# A minibinder against the Planctomycetota arginine repressor

Target sequence: MADPTPRREAICELLKDEDIASQEQLLEHLERRGFQTSQPVLSRDLRALNVAKQAGFYRVGDGERVTPLATLKSLLRSERPVSHFVLLRCEPGAASAVARALEAEGIDGLVGTIAGDDTVLVASETHAASQRVRRRVQELL

Starting binder sequence: MDREPTQKELKLIQYKIRRILIERLPPDQVETVLRGDIDDPNARLRIEFYFDGGGSISMDEMAEAAEEAVEELDRENQ

A model of the two together, with the target as the first chain:
């Protein structure tokens, strides 16, 4: 079984140095570096590296590194309920980090998040779950 | 909506919120990232908006999109 580590390291280097907008383009760069691979393999690599498009180009995300929510508490500003959701305000640029940290807290019933730049909308299974999210945030405000 | 939505309904609402926000945002200034699987009840759905040049989604815009998405789902369930 081939070790994917060298190929994944090359992907990270390419995405730091080049503006790549498609898997086809990325495949071409990898082949020039001597990696014989395919789009299904590449798709799994991008998922493993938490690669996402930003402004039309692939970027390696920091999704595997999650800063604990308590460490981010100085970036939290407010919370309030909205319909079936909890809506948070935070410092500009902090929303995706805050959302990831909330998900990592392991709060029962948290279904998902939507992060703007300084806002996070939290979806919870039940009212009780949304209250758990709110209490956790209030502890840190 | 008067009742608590199912987990799948919550994910559908998240997708609707994403669409509503995208329709109101400058397409060349924002990218969205979606992680998760709507059909897996154990997977979380995370949606992230990334802006070129300091754009944002305000508290009011997010709240309005959420309320509109819930109303849209309610109409679909009639």
């Amino acid at each position: 079984m081939a070790d994917p580590t060298p190929r994944r390291e090359a992907i990270c280097e390419l995405l730091k140095d080049e503006d790549i907008a498609s898997q086809e383009q990325l495949l071409e760069h990898l082949e020039r570096r001597g990696f014989q691979t395919s789009q299904p393999v590449l798709s799994r690599d991008l998922r493993a590296l938490n690669v996402a498009k930003q402004a039309g180009f692939y970027r390696v995300g920091d999704g595997e590194r999650v800063t604990p929510l308590a460490t981010l508490k100085s970036l939290l500003r407010s919370e309030r309920p909205v319909s079936h959701f909890v809506l948070l305000r935070c410092e500009p640029g902090a929303a995706s980090a805050v959302a990831r940290a909330l998900e990592a807290e392991g709060i029962d019933g948290l279904v998902g998040t939507i992060a703007g730049d300084d806002t996070v909308l939290v979806a919870s299974e039940t009212h009780a779950a949304s209250q758990r999210v709110r209490r956790r945030v209030q502890e840190l405000l | 909506m008067d009742r608590e939505p199912t987990q799948k309904e919550l994910k559908l609402i998240q997708y609707k919120i994403r669409r509503i926000l995208i329709e109101r945002l400058p397409p060349d200034q924002v990218e969205t990232v979606l992680r998760g699987d709507i059909d897996d009840p154990n997977a979380r759905l995370r949606i992230e908006f990334y802006f070129d040049g300091g754009g944002s989604i305000s508290m009011d815009e997010m709240a309005e999109a959420a309320e509109e998405a819930v109303e849209e789902l309610d109409r679909e369930n009639q």

All structures here were computed models of the binder with its target, and all binding outcomes were predictions rather than measurements.

## The binder's strands and connecting loop

In round 1, the D37E variant was predicted to bind about as strongly as the starting design, which served as the template. D37, in the binder's loop between the strands, had no stable contact with the target. The longer glutamate only grazed target Q23 and Y58, apparently too lightly to matter, and the mutation was not kept.

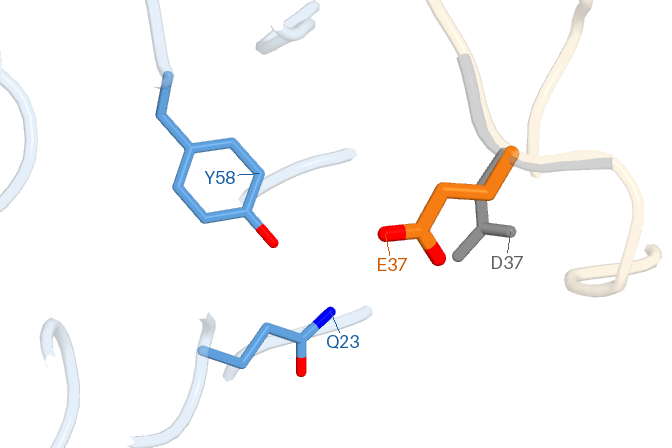
D37E near target Q23 and Y58, with the old side chain in gray, the new one in orange and target residues in blue. These views use one predicted model apiece and draw its polar contacts as dashes; the text follows the consensus of the predictions, so the two can differ.

Round 2 tried I47L in strand 2, which was predicted to make the binder far less potent than the template. Both residues made backbone hydrogen bonds with target T113 and A115 and rested against I114, although binder R44 lost its hydrogen bond to the target's E103 backbone. These contacts hardly explained so large a drop. Isoleucine's β-branched shape may have suited the strand and its packing better, and I47 stayed.

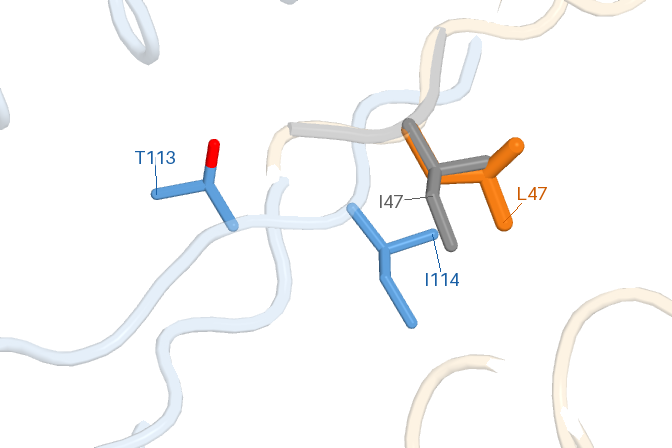
I47L beside target T113 and I114.

With E48D in place in round 3, the binder roughly matched the template in predicted binding. On strand 2, E48 had lain against target S96 and formed a salt bridge with R100. The shorter aspartate hydrogen-bonded to S96 instead, and binder Y50 also lost its hydrogen bond to target R100. Either the new bond compensated or these links to R100 contributed little. The template was unchanged.

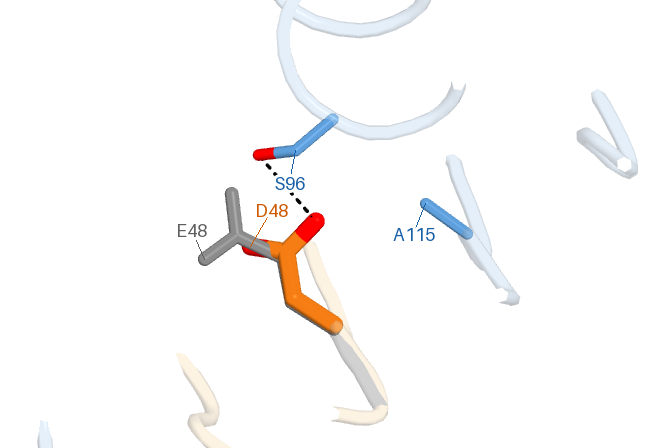
E48D with target S96 and A115.

Adding I47V in round 4 was expected to make binding weaker. Valine preserved the strand's backbone bonds to target T113 and A115 and still touched I114. Because it is β-branched like isoleucine but a carbon smaller, branching alone seemed insufficient. Taken with the leucine result, this suggested that the site needed both the size and the shape of isoleucine, which was retained.

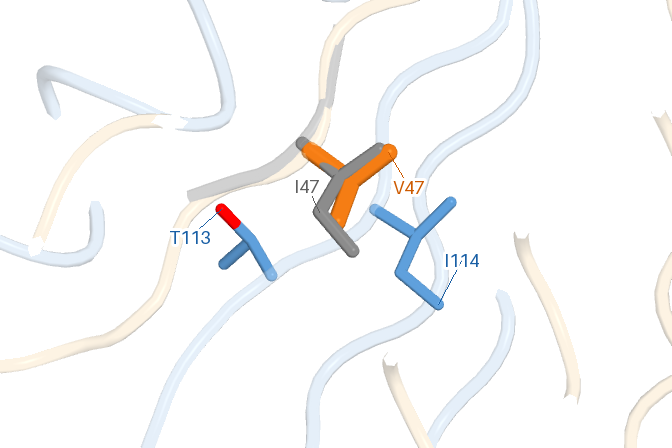
I47V beside target T113 and I114.

Round 5 brought R35Q in strand 1, which improved predicted affinity. The arginine had leaned on target N50 and hydrogen-bonded to both its side chain and its backbone, whereas glutamine made no lasting contact. Hydrogen bonds from binder Q14 to the target's T113 backbone and from binder Y50 to target R100 also disappeared. The contacts therefore did not explain the gain. R35Q was carried forward in the new template.

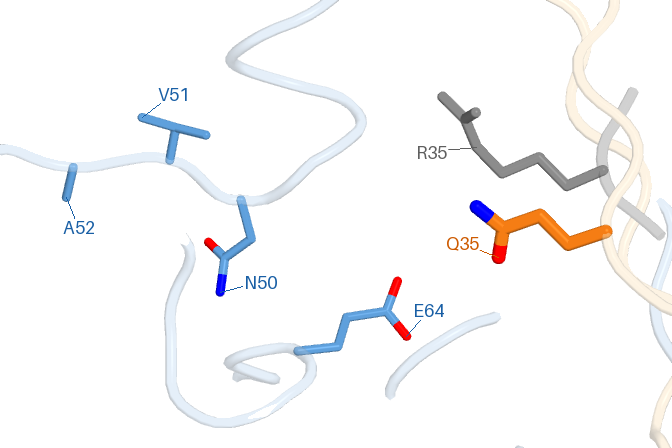
R35Q with target N50, V51, A52 and E64.

## Helix 2 and the N-terminal loop

In round 6, the A63Q variant was expected to bind about as well as this template. A63, on binder helix 2, had sat against target V82. Glutamine kept that contact and added a hydrogen bond to target R80, which binder M59 now touched too. A polar bond near solvent often gains little over bonds to water, which may be why nothing came of it. Alanine remained.

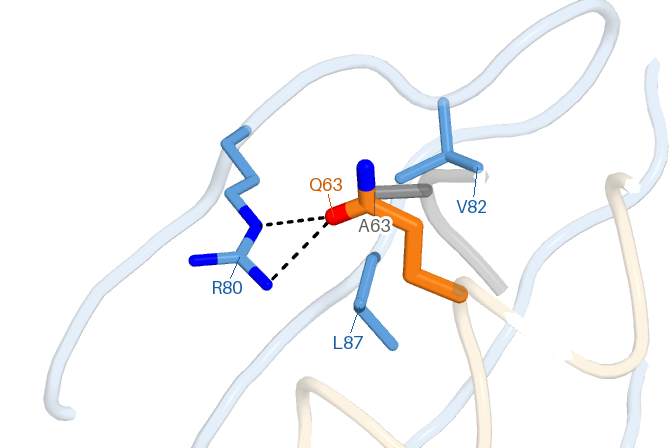
A63Q among target R80, V82 and L87.

E67D, in round 7, appeared in the model to leave the binder about equally potent. This helix 2 position only brushed target V82 with either residue. Shortening the side chain preserved its charge and removed no substantial contact, consistent with a place at the rim of the interface. The mutation was set aside.

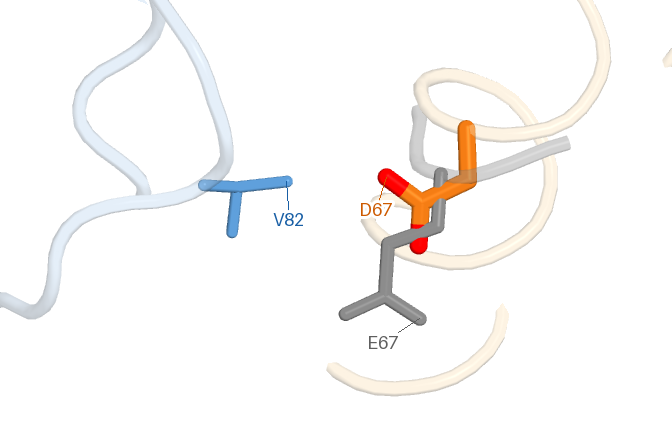
E67D near target V82.

With V70T in round 8, predicted binding stayed level with the template. V70, farther along helix 2, had rested on target H84, while the similarly shaped but more polar threonine only skimmed target S83, H84 and F85. The valine's packing thus seemed a minor contribution, but the swap offered no gain and was not adopted.

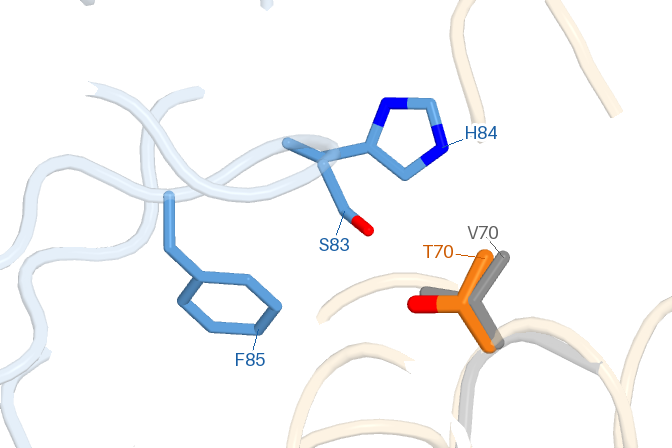
V70T alongside target S83, H84 and F85.

Adding E4D in round 9 was expected to make little difference to binding. In the binder's N-terminal loop, E4 had contacted target T126 and H127 and hydrogen-bonded to the H127 backbone. Aspartate reached only T126, so the hold on H127 was apparently dispensable. The template kept E4.

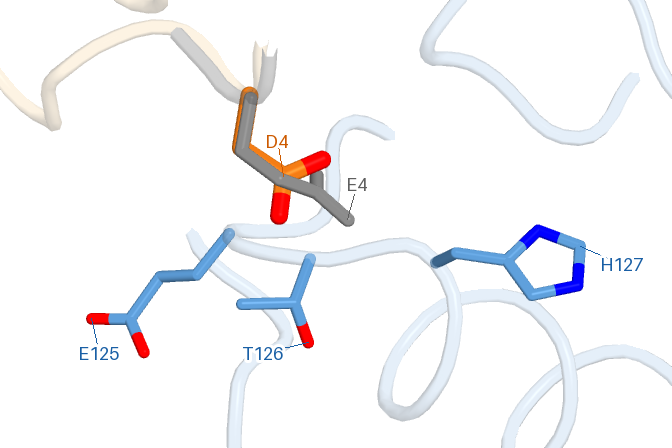
E4D with target E125, T126 and H127.

## The surface around target G112

Round 10 introduced R46Y in strand 2, which greatly weakened predicted affinity. R46 had formed salt bridges with target E64 and E103, despite lying against the like-charged target R100. Tyrosine packed against target R47, E103 and G112 but could not replace the charge pairing, the likely reason for the loss. Elsewhere, binder M62 lost contact with target T119, and new contacts from binder E31 to target S22, Q23 and K53 did not rescue the variant. R46 stayed.

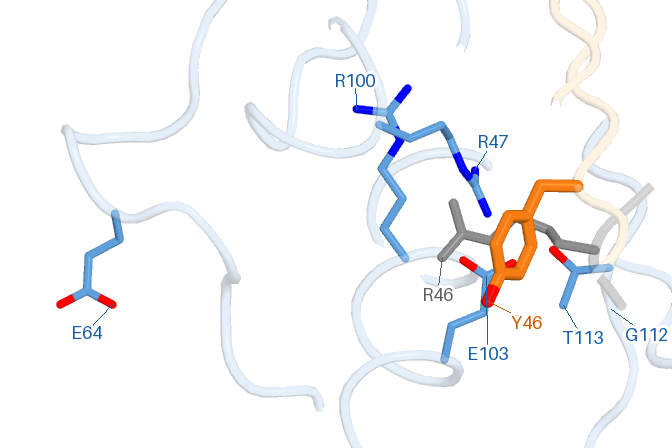
R46Y amid target R47, E64, R100, E103 and G112.

In round 11, the Q14M variant was predicted to bind more strongly than the template. Q14, on binder helix 1, had packed against target G112, I114 and A123, but had lacked its hydrogen bond to T113 since round 5. Methionine kept this packing and extended it to T113. A flexible, nonpolar side chain plausibly suited this largely hydrophobic patch better than an amide with no bonding partner on the target. Q14M joined R35Q in the template.

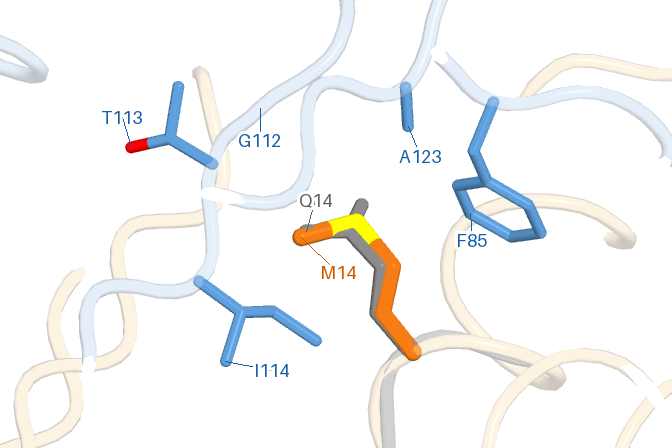
Q14M with target F85, G112, T113, I114 and A123.

## The helical face and the loop before helix 2

A66E, in round 12, was predicted to leave the binder about as potent as the updated template. The helix 2 alanine had touched target F85. Glutamate also reached target V82 and hydrogen-bonded to S83, while binder M14 gained contact with target F85. The cost of placing a charge beside nonpolar residues may have offset these additions, and the mutation was not kept.

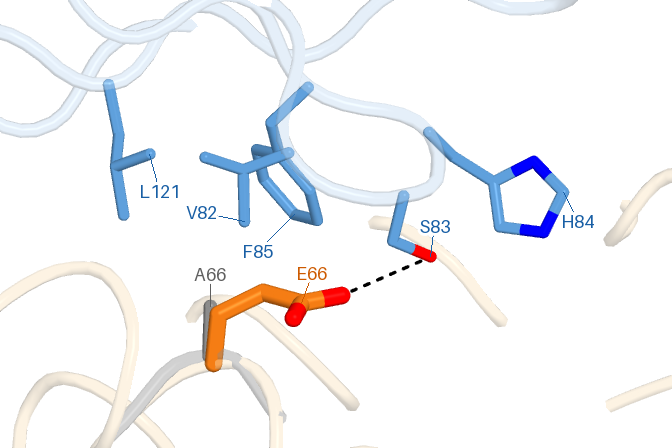
A66E near target V82, S83, H84 and F85.

With L10V in round 13, the binder was on a par with the template in modelled binding. L10, on helix 1, had spanned target V111 and E125, and the smaller valine held only V111. The hydrophobic contact may have been the more useful part of leucine's reach. The template retained L10.

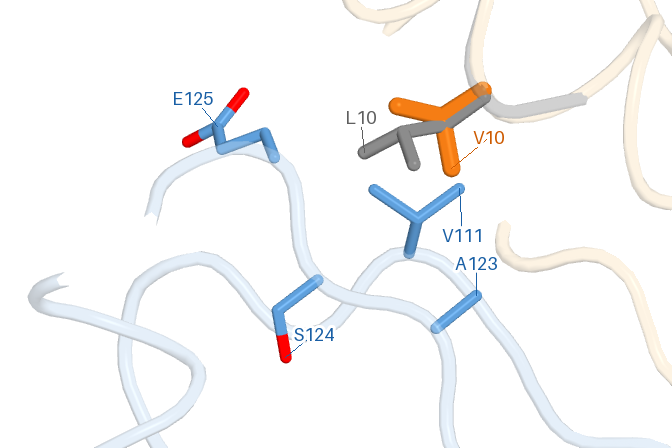
L10V with target V111, A123, S124 and E125.

Adding V70S in round 14 was expected to leave binding much the same. Serine traded the helix 2 valine's packing against target H84 for a hydrogen bond to S83. Meanwhile, binder L10, M14 and I17 picked up contacts with target H84, F85 and L121, respectively. As with threonine, a small polar residue was tolerated without benefit, and V70 stayed.

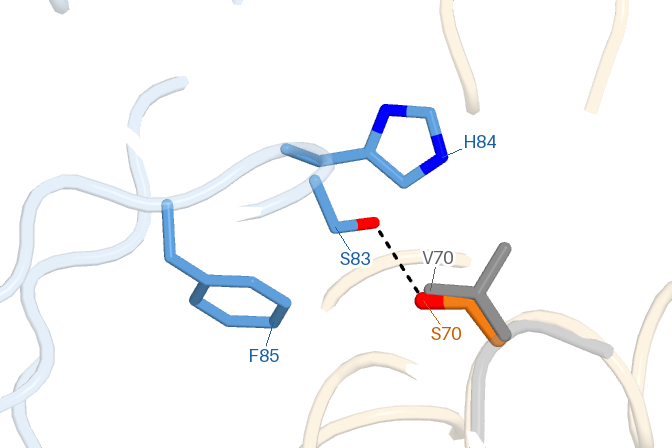
V70S alongside target S83, H84 and F85.

Round 15 tested Q7Y, which left predicted affinity essentially as it was. Near the start of helix 1, Q7 had touched target V111 and hydrogen-bonded to E125. Tyrosine gave up that bond and lay against target R47, V111 and E125, so broader packing may have balanced the lost polar interaction. The mutation was not carried forward.

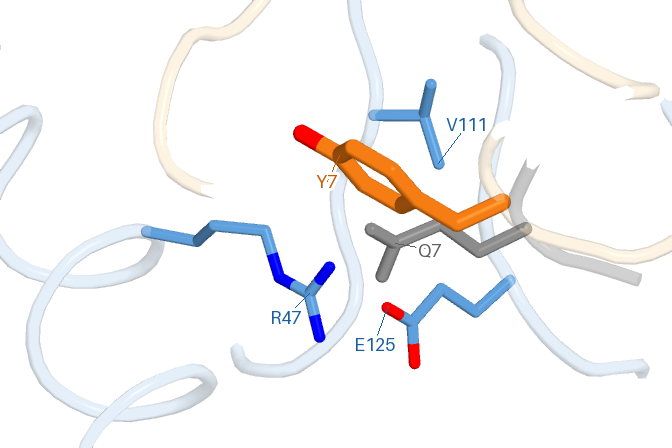
Q7Y among target R47, V111 and E125.

In round 16, the I17G variant was predicted to bind far less strongly. I17 had extended from helix 1 onto target F85 and I114. The variant could not be placed reliably on the target, so its contacts were unknown. Glycine removes the hydrophobic side chain and tends to destabilize helices, and either effect could have undermined the interface. I17 was kept.

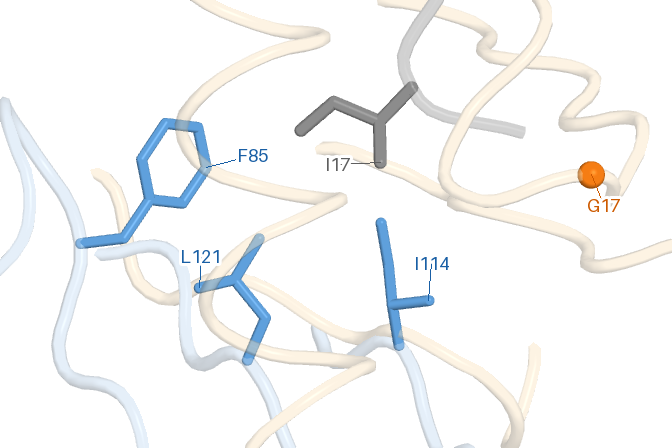
I17G, with the variant overlaid on the template's pose, near target F85, I114 and L121.

S56N, in round 17, left the binder's predicted potency close to the template's. In the loop before helix 2, S56 had only glancing contact with target D117 and D118. Asparagine formed a hydrogen bond to D118, but competition from water may have limited its value. The template did not change.

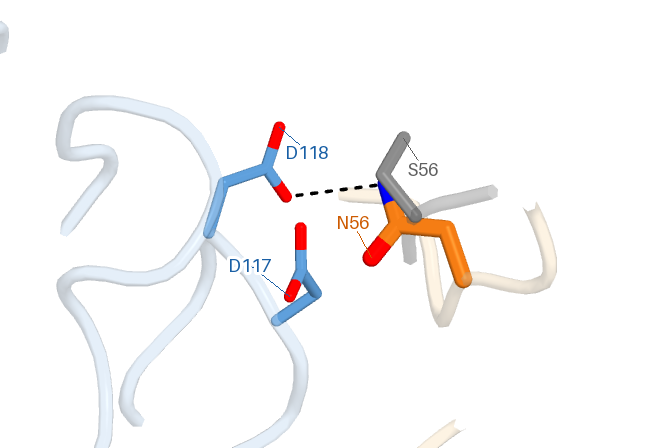
S56N beside target D117 and D118.

## The whole interface

The best design carried R35Q and Q14M. It was predicted to bind far better than the starting design, and its interface was modelled with confidence.

Final binder sequence: MDREPTQKELKLIMYKIRRILIERLPPDQVETVLQGDIDDPNARLRIEFYFDGGGSISMDEMAEAAEEAVEELDRENQ

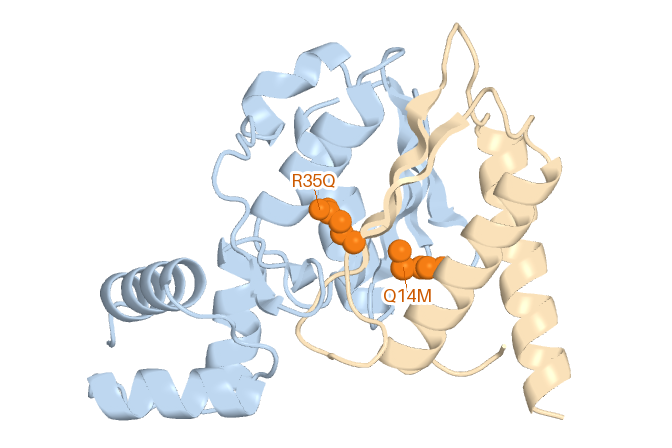
The final complex, with the target in pale blue, the binder in pale orange and the side chains that differ from the start as orange spheres.

The predictions favored a binder that paired strand 2, through the backbones of L45, I47 and F49, with target V111, T113 and A115, and covered the nonpolar surface around target F85 and I114. On the binder, this meant isoleucine at 47 and 17, methionine rather than glutamine at 14, and a positively charged arginine at 46 facing target E64 and E103. Glutamine was preferred to arginine at binder position 35, for reasons that remained unclear. Binder M59 and M62 also packed against target L87 and T119, but were never varied.

Binder positions 4, 7, 10, 37, 48, 56, 63, 66, 67 and 70 tolerated the substitutions tried, and extra hydrogen bonds at the rim brought no clear predicted gain. The changes to avoid, according to the predictions, were stripping the side chain from binder I17, exchanging the charge of R46 for an aromatic ring, and replacing I47 even with its close relatives leucine or valine.